# Fitting a nanobody to an Activator of Hsp90 ATPase 1 family protein

A surface that mixes methionines and aromatic rings with acidic side chains poses a double problem: a binder must cover the nonpolar parts without leaving the charges short of water or partners. Here that surface belongs to an Activator of Hsp90 ATPase 1 family protein from Pseudomonadota. All structures and binding outcomes below are computed predictions, with no experimental measurement behind them.

Target: MDKELDIEISRVIKAPRDIVWQAWRDPANLVQWWAPKPVVTESIKHEFYTGGGFGTLMRMEDGSEFASEGCFLQVVENEKIIFSDALSSGWRPNASPFMTAIITLEDHPEGTAYSAQVLHNSVEARQRHLDMGFFDGWGTVFEQLDSFVQQLKN

Starting nanobody: AVQLQASGGGFVQPGGSLRLSCAASGFTFSNYYMGWFRQAPGKEREFVSYINPGGGRTYYADSVKGRFTISRDNSKNTVYLQMNSLRAEDTATYYCAKMFLGPGLFGGEEPIYWGQGTQVTVSS

Numbering is sequential along each chain, not by an antibody scheme. Initially, the binder's third recognition loop, CDR3, lays Phe100, Leu101, Pro103, Leu105 and Phe106 against largely nonpolar patches, while its Arg57 and Lys98 form salt bridges with target Asp136 and Asp62, respectively. Every swap is made in the binder, starting from the best design so far, called the reference.

## Trial 1: phenylalanine 100 to alanine, glycines 104 and 107 to glutamate, glycine 108 to tyrosine

Predicted binding under these swaps is severely impaired. In the reference, Phe100 covers target Val39, Met58 and Met60, and the Gly104 backbone hydrogen-bonds to target Ser68. The variant cannot be placed reliably, so lost packing and added negative charge are only possible causes.

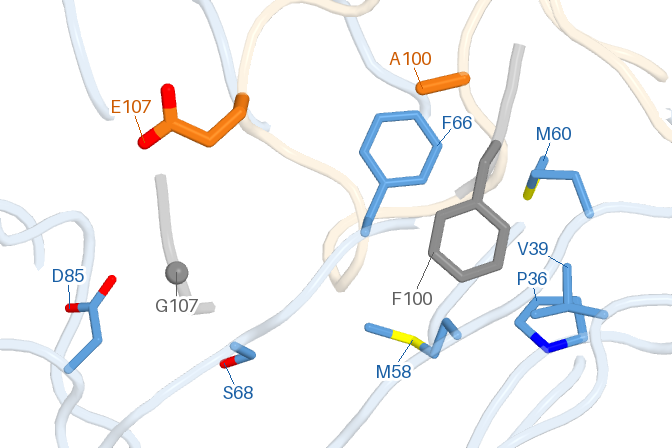
Phenylalanine 100 to alanine and glycine 107 to glutamate, with old side chains gray, new ones orange, and target residues including Val39, Met60 and Asp85 blue. Each close-up shows one of several predicted models, with close polar atoms joined by dashes; only those that persist from model to model count as bonds in the text.

## Trial 2: leucine 101 to glycine, glycine 107 to glutamine

Under this pair, computed affinity goes down sharply, and no dependable complex emerges. Leu101 lies against target Met132, Gly133 and Gly137. Glycine may leave that surface bare, although the second swap could also contribute.

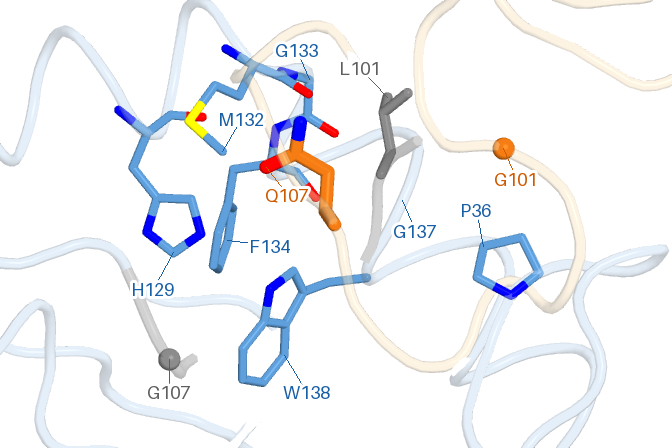
Leucine 101 to glycine and glycine 107 to glutamine, overlaid on the reference pose with target Met132, Gly133 and Gly137.

## Trial 3: tyrosine 50 to histidine, phenylalanine 100 to leucine, glycine 102 to phenylalanine, glycine 107 to asparagine

Introducing these swaps is expected to lower binding. Leu100 keeps target Val39 and Met60, and Phe102 adds packing around target Pro36 and Met58. His50, however, trades tyrosine's hydrogen bond with target Asp136 for one to the target's Asp131 backbone, which may cost more than the packing returns.

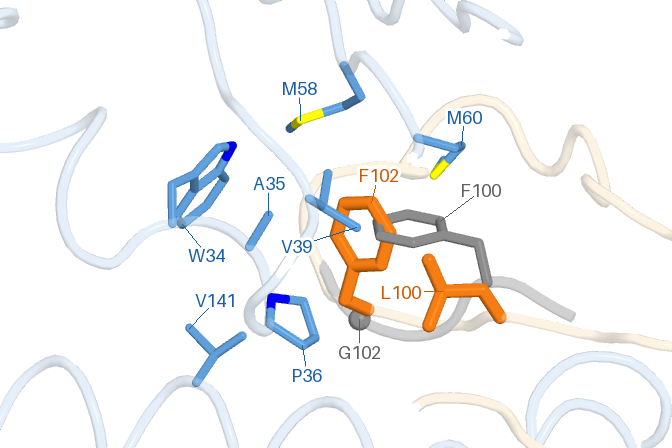
Glycine 102 to phenylalanine and phenylalanine 100 to leucine, with target Pro36, Val39 and Met60.

## Trial 4: tyrosine 32 to lysine, proline 103 to leucine

Once these swaps are introduced, the nanobody is modelled as a much weaker binder, with an uncertain position. Tyr32 rests on target Met60 and Glu61, and Pro103 nestles among target Trp34, Trp138 and Val141. Proline's compact ring suits aromatic faces, but either loss could be responsible.

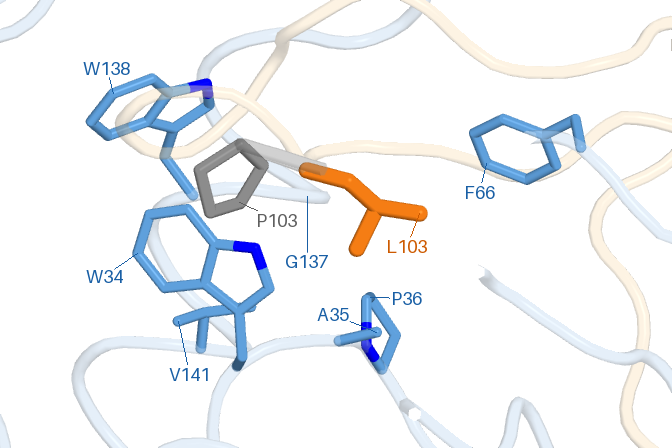
Proline 103 to leucine, overlaid on the reference pose with target Trp34, Trp138 and Val141.

## Trial 5: leucine 101 to phenylalanine

The prediction for this swap is roughly affinity-neutral. Phe101 retains target Met132 and Gly133 but not Gly137, and binder Met99 leaves target Met132. The patch apparently accepts either hydrophobic side chain, and the reference keeps leucine.

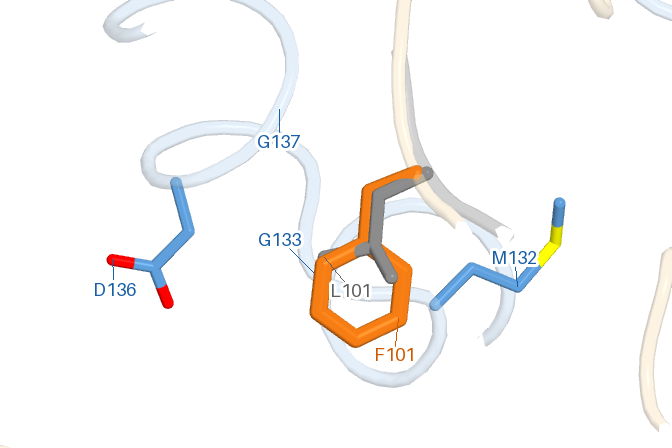
Leucine 101 to phenylalanine, with target Met132, Gly133 and Gly137.

## Trial 6: glycine 102 to isoleucine, leucine 105 to valine

Predicted binding under this pair is impaired. Gly102 grazes target Pro36, Gly137 and Trp138, while Leu105 contacts target Phe66 and Met132. Both replacements branch close to the backbone and might constrain the loop, but no trustworthy structure shows this.

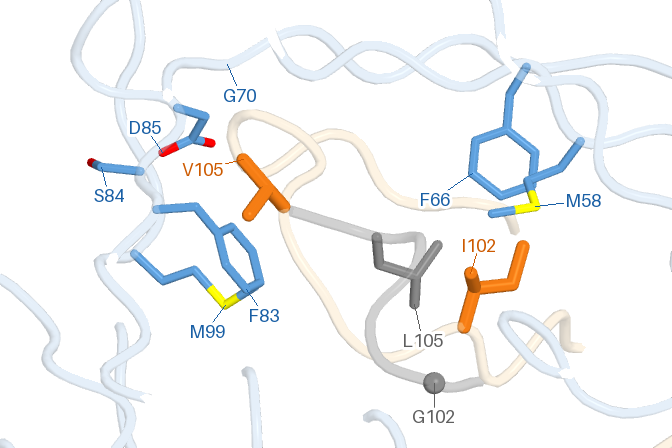
Leucine 105 to valine and glycine 102 to isoleucine, overlaid on the reference pose with target Met58 and Phe66.

## Trial 7: glycine 104 to isoleucine, glycine 107 to arginine

Under these swaps, modelled affinity goes down. Position 104 exchanges its backbone hydrogen bond to target Ser68 for contact with target Trp34. Arg107 only brushes target Glu69 and Asp85, forming no salt bridge, so its charge probably earns little.

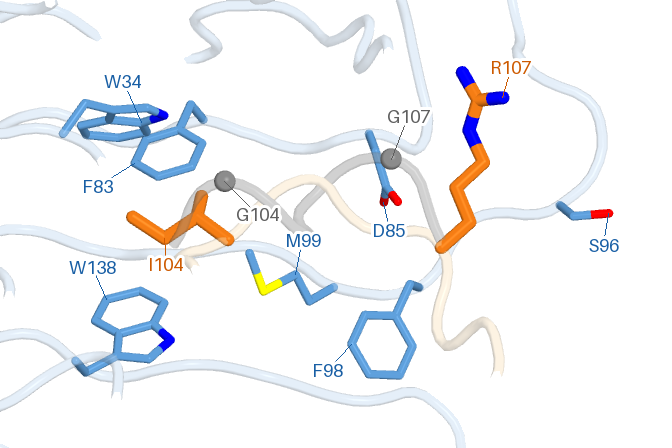
Glycine 104 to isoleucine and glycine 107 to arginine, with target Trp34 and Asp85 and the reference overlaid on the new pose.

## Trial 8: tyrosine 59 to phenylalanine

Removing this hydroxyl is predicted to lower binding. Tyr59 skims target Gln127, Leu130 and Asp131, whereas Phe59 skims only the last. Binder Tyr50 also shifts its packing from target Asp136 to Asp131. The hydroxyl seems useful, though such faint contacts do not fully explain why.

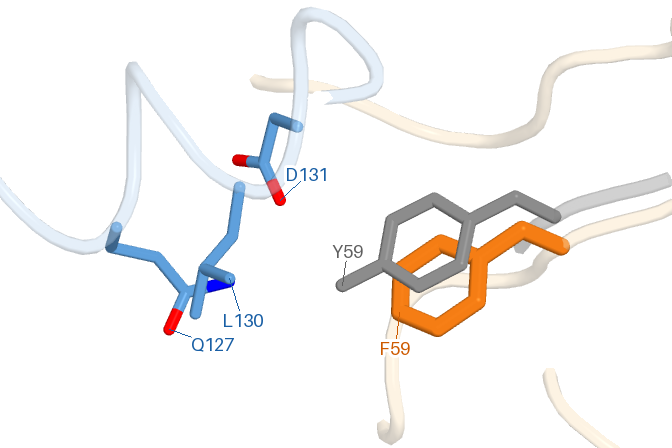
Tyrosine 59 to phenylalanine, with target Gln127, Leu130 and Asp131.

## Trial 9: tyrosine 50 to glutamine

With this swap alone, the nanobody becomes a far weaker predicted binder and lacks a credible placement. Tyr50 lies against target Gly133 and Asp136 and hydrogen-bonds to the latter. Glutamine can also donate hydrogen bonds, so tyrosine's reach and rigid ring probably matter.

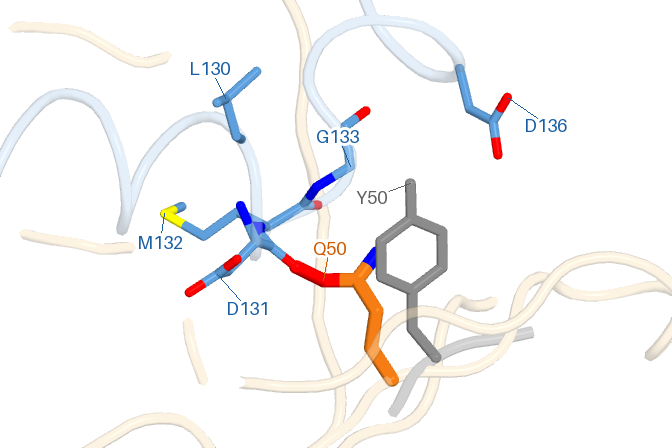
Tyrosine 50 to glutamine, with target Gly133 and Asp136.

## Trial 10: asparagine 31 to isoleucine, tyrosine 50 and leucine 101 to glutamine, glycine 108 to tryptophan

This set is computed to be strongly affinity-reducing, leaving the complex undefined. It removes Asn31, which hydrogen-bonds to target Glu61, and makes position 101 polar beside target Met132. Gln50, already damaging alone, could suffice to explain the result.

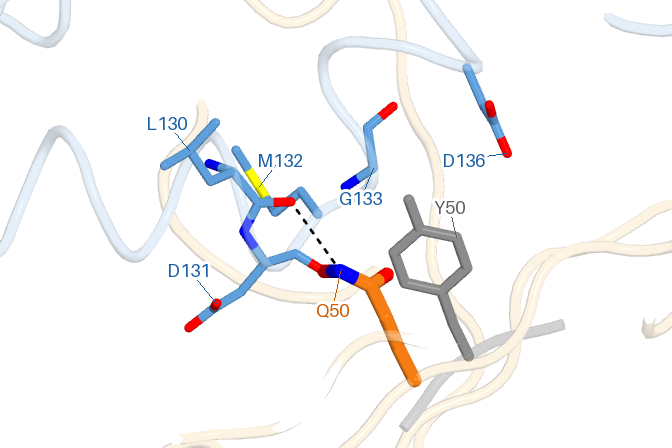
Tyrosine 50 to glutamine, with target Asp131, Met132 and Asp136.

## Trial 11: asparagine 31 to aspartate, leucine 101 to phenylalanine, phenylalanine 106 to threonine, glutamate 110 to phenylalanine

Predicted binding under these swaps is improved, and all four enter the reference. Position 110 gives up a salt bridge with target Arg128 to pack against that residue and target Phe98, His129 and Met132. Thr106 retains target Ser68 and Asp85 but vacates the target's Phe54, Phe83 and Met99.

Phe101 still covers target Met132 and Gly133. Asp31 stays on target Pro38 but replaces a hydrogen bond to target Glu61 with a close approach of like charges. The packing of Phe110 plausibly outweighs these costs, although no trial isolates it.

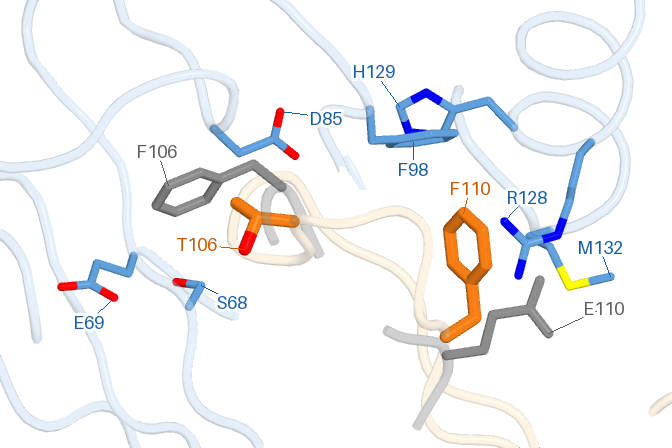
Phenylalanine 106 to threonine and glutamate 110 to phenylalanine, with target Ser68, Phe98, Arg128 and Met132.

## Trial 12: tyrosine 33 to asparagine, tyrosine 50 to threonine, phenylalanine 101 to valine, proline 103 to leucine

Under these swaps, expected affinity falls steeply, and the binder finds no convincing position. Both reference tyrosines hydrogen-bond to target Asp136, Phe101 covers target Met132, and Pro103 meets target Trp34 and Trp138. With all these altered, the cause cannot be narrowed down.

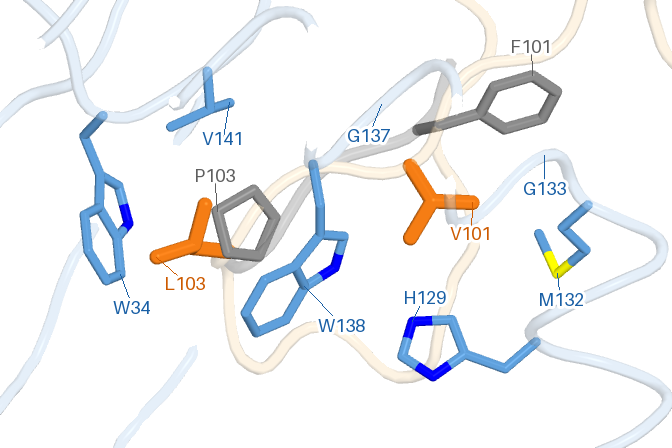
Proline 103 to leucine and phenylalanine 101 to valine, with target Trp34, Met132 and Trp138.

## Trial 13: phenylalanine 100 to valine

Introducing valine is predicted to raise binding, and it joins the reference. Val100 keeps target Val39 and Met60 while releasing target Pro36 and Met58. Binder Pro111 replaces Leu105 and Glu109 against target Phe66, and binder Tyr32 loses a hydrogen bond to target Glu61. New hydrogen bonds link binder Tyr113 to target Ser64 and the binder's Thr106 backbone to target Ser68. The smaller side chain may let the loop settle better.

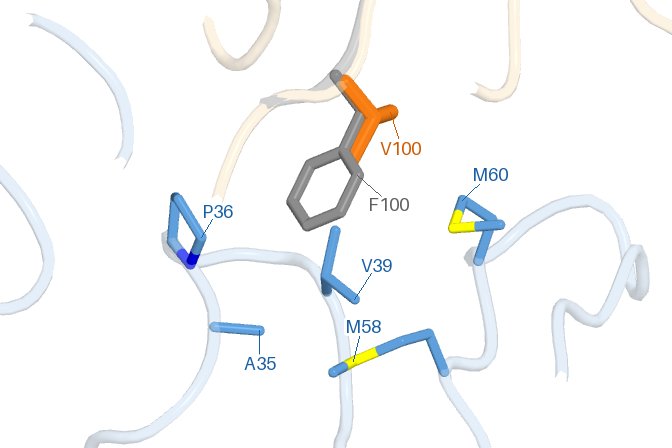
Phenylalanine 100 to valine, with target Val39, Met58 and Met60.

## Trial 14: tyrosine 50 to threonine, valine 100 to tyrosine, proline 103 to methionine, glycine 108 to valine

Once these swaps are made, the nanobody is modelled as a far weaker binder, without a reliable orientation. Replacing Tyr50 and Pro103 likely disturbs contacts with target Asp136 and Trp138. Bulk also returns at position 100, and valine may hinder the Gly108 backbone's hydrogen bond to target Arg128.

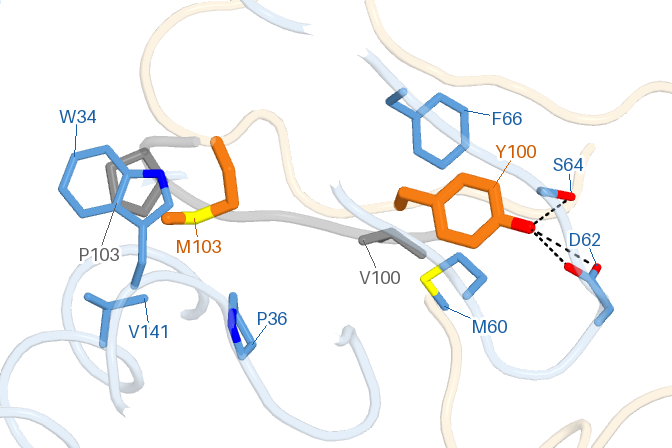
Proline 103 to methionine and valine 100 to tyrosine, with target Trp34, Met60 and Val141.

## Trial 15: glycine 102 to glutamine, glycine 104 to aspartate, threonine 106 to alanine, proline 111 to leucine

The prediction for this set is strongly affinity-reducing. The binder shifts, bringing its Gln102, Asp104 and Leu111 against target Phe66, Met58 and Met60, respectively. Asp104 hydrogen-bonds to target Ser68, but Ala106 loses threonine's bonds there, and binder Thr28 loses its bonds to target Glu61. The new packing apparently fails to compensate.

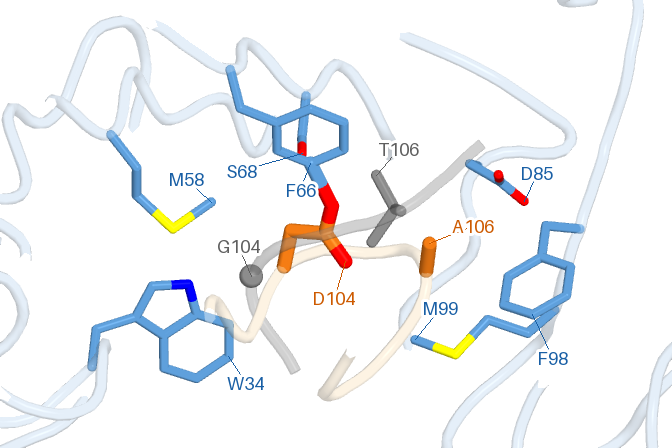
Threonine 106 to alanine and glycine 104 to aspartate, with target Met58, Ser68 and Asp85.

## Trial 16: glycine 104 to valine, glutamate 109 to aspartate

Computed binding under this pair is improved, and both swaps are kept. Val104 takes over target Met58 from binder Leu105, which now reaches target Phe54 and makes backbone hydrogen bonds to target Ser68 and Glu69. Binder positions 104 and 106 surrender their bonds to that serine. Glu109 only grazes target Arg128 and Asp109 has no stable partner, so valine seems the likelier cause, though it is not tested alone.

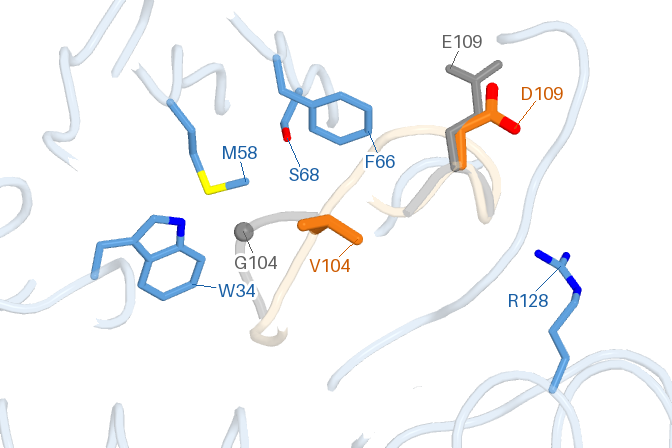
Glycine 104 to valine and glutamate 109 to aspartate, with target Met58, Ser68 and Arg128.

## Trial 17: tyrosine 33 and phenylalanine 101 to serine, tyrosine 59 to arginine, glycine 108 to alanine

Under these swaps, predicted affinity drops far below the reference. Arg59 gains a salt bridge with target Asp131, and Ser101 hydrogen-bonds to the target's Met132 backbone. These gains seemingly cannot replace the packing of Tyr33 and Phe101 around target Asp136 and Met132, or the lost backbone bonds from binder Gly108 and Leu105 to target Arg128 and Glu69.

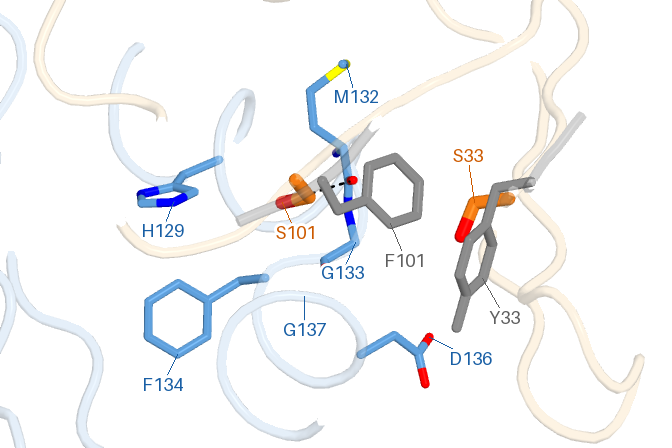
Phenylalanine 101 and tyrosine 33 to serine, with target Met132, Gly133 and Asp136.

## What this target asks of a binder

The best design comes from trial 16 and is predicted to bind far better than the start. It carries Asp31, Val100, Phe101, Val104, Thr106, Asp109 and Phe110.

Final nanobody: AVQLQASGGGFVQPGGSLRLSCAASGFTFSDYYMGWFRQAPGKEREFVSYINPGGGRTYYADSVKGRFTISRDNSKNTVYLQMNSLRAEDTATYYCAKMVFGPVLTGGDFPIYWGQGTQVTVSS

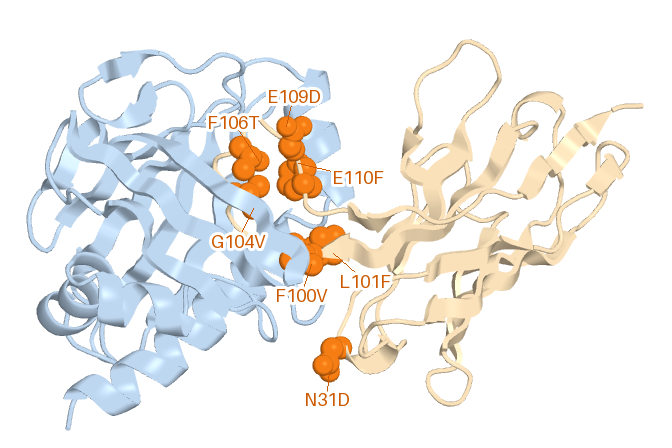
The final complex, with the target pale blue, the binder pale orange and side chains differing from the start as orange spheres.

The predictions favor a hydrophobic CDR3 with side chains sized to their sites. Valine outperforms phenylalanine at position 100, beside target Val39, while leucine or phenylalanine serves at 101, over target Met132. The favored loop also places Pro103 against target Trp34 and Trp138, Val104 on target Met58, Leu105 on target Phe54 and Phe83, and Phe110 on target Phe98 and His129, though these preferences rest on combined swaps.

At the acidic residues, the predictions favor binder Tyr50 and Tyr59, which hydrogen-bond to target Asp136 and Asp131, respectively. Binder Thr28, Arg57 and Lys98 supply further polar partners but are never varied.

They disfavor replacing those tyrosines and, less certainly, replacing Pro103, putting glycine or a polar residue at 101, enlarging Gly102 or making 104 acidic.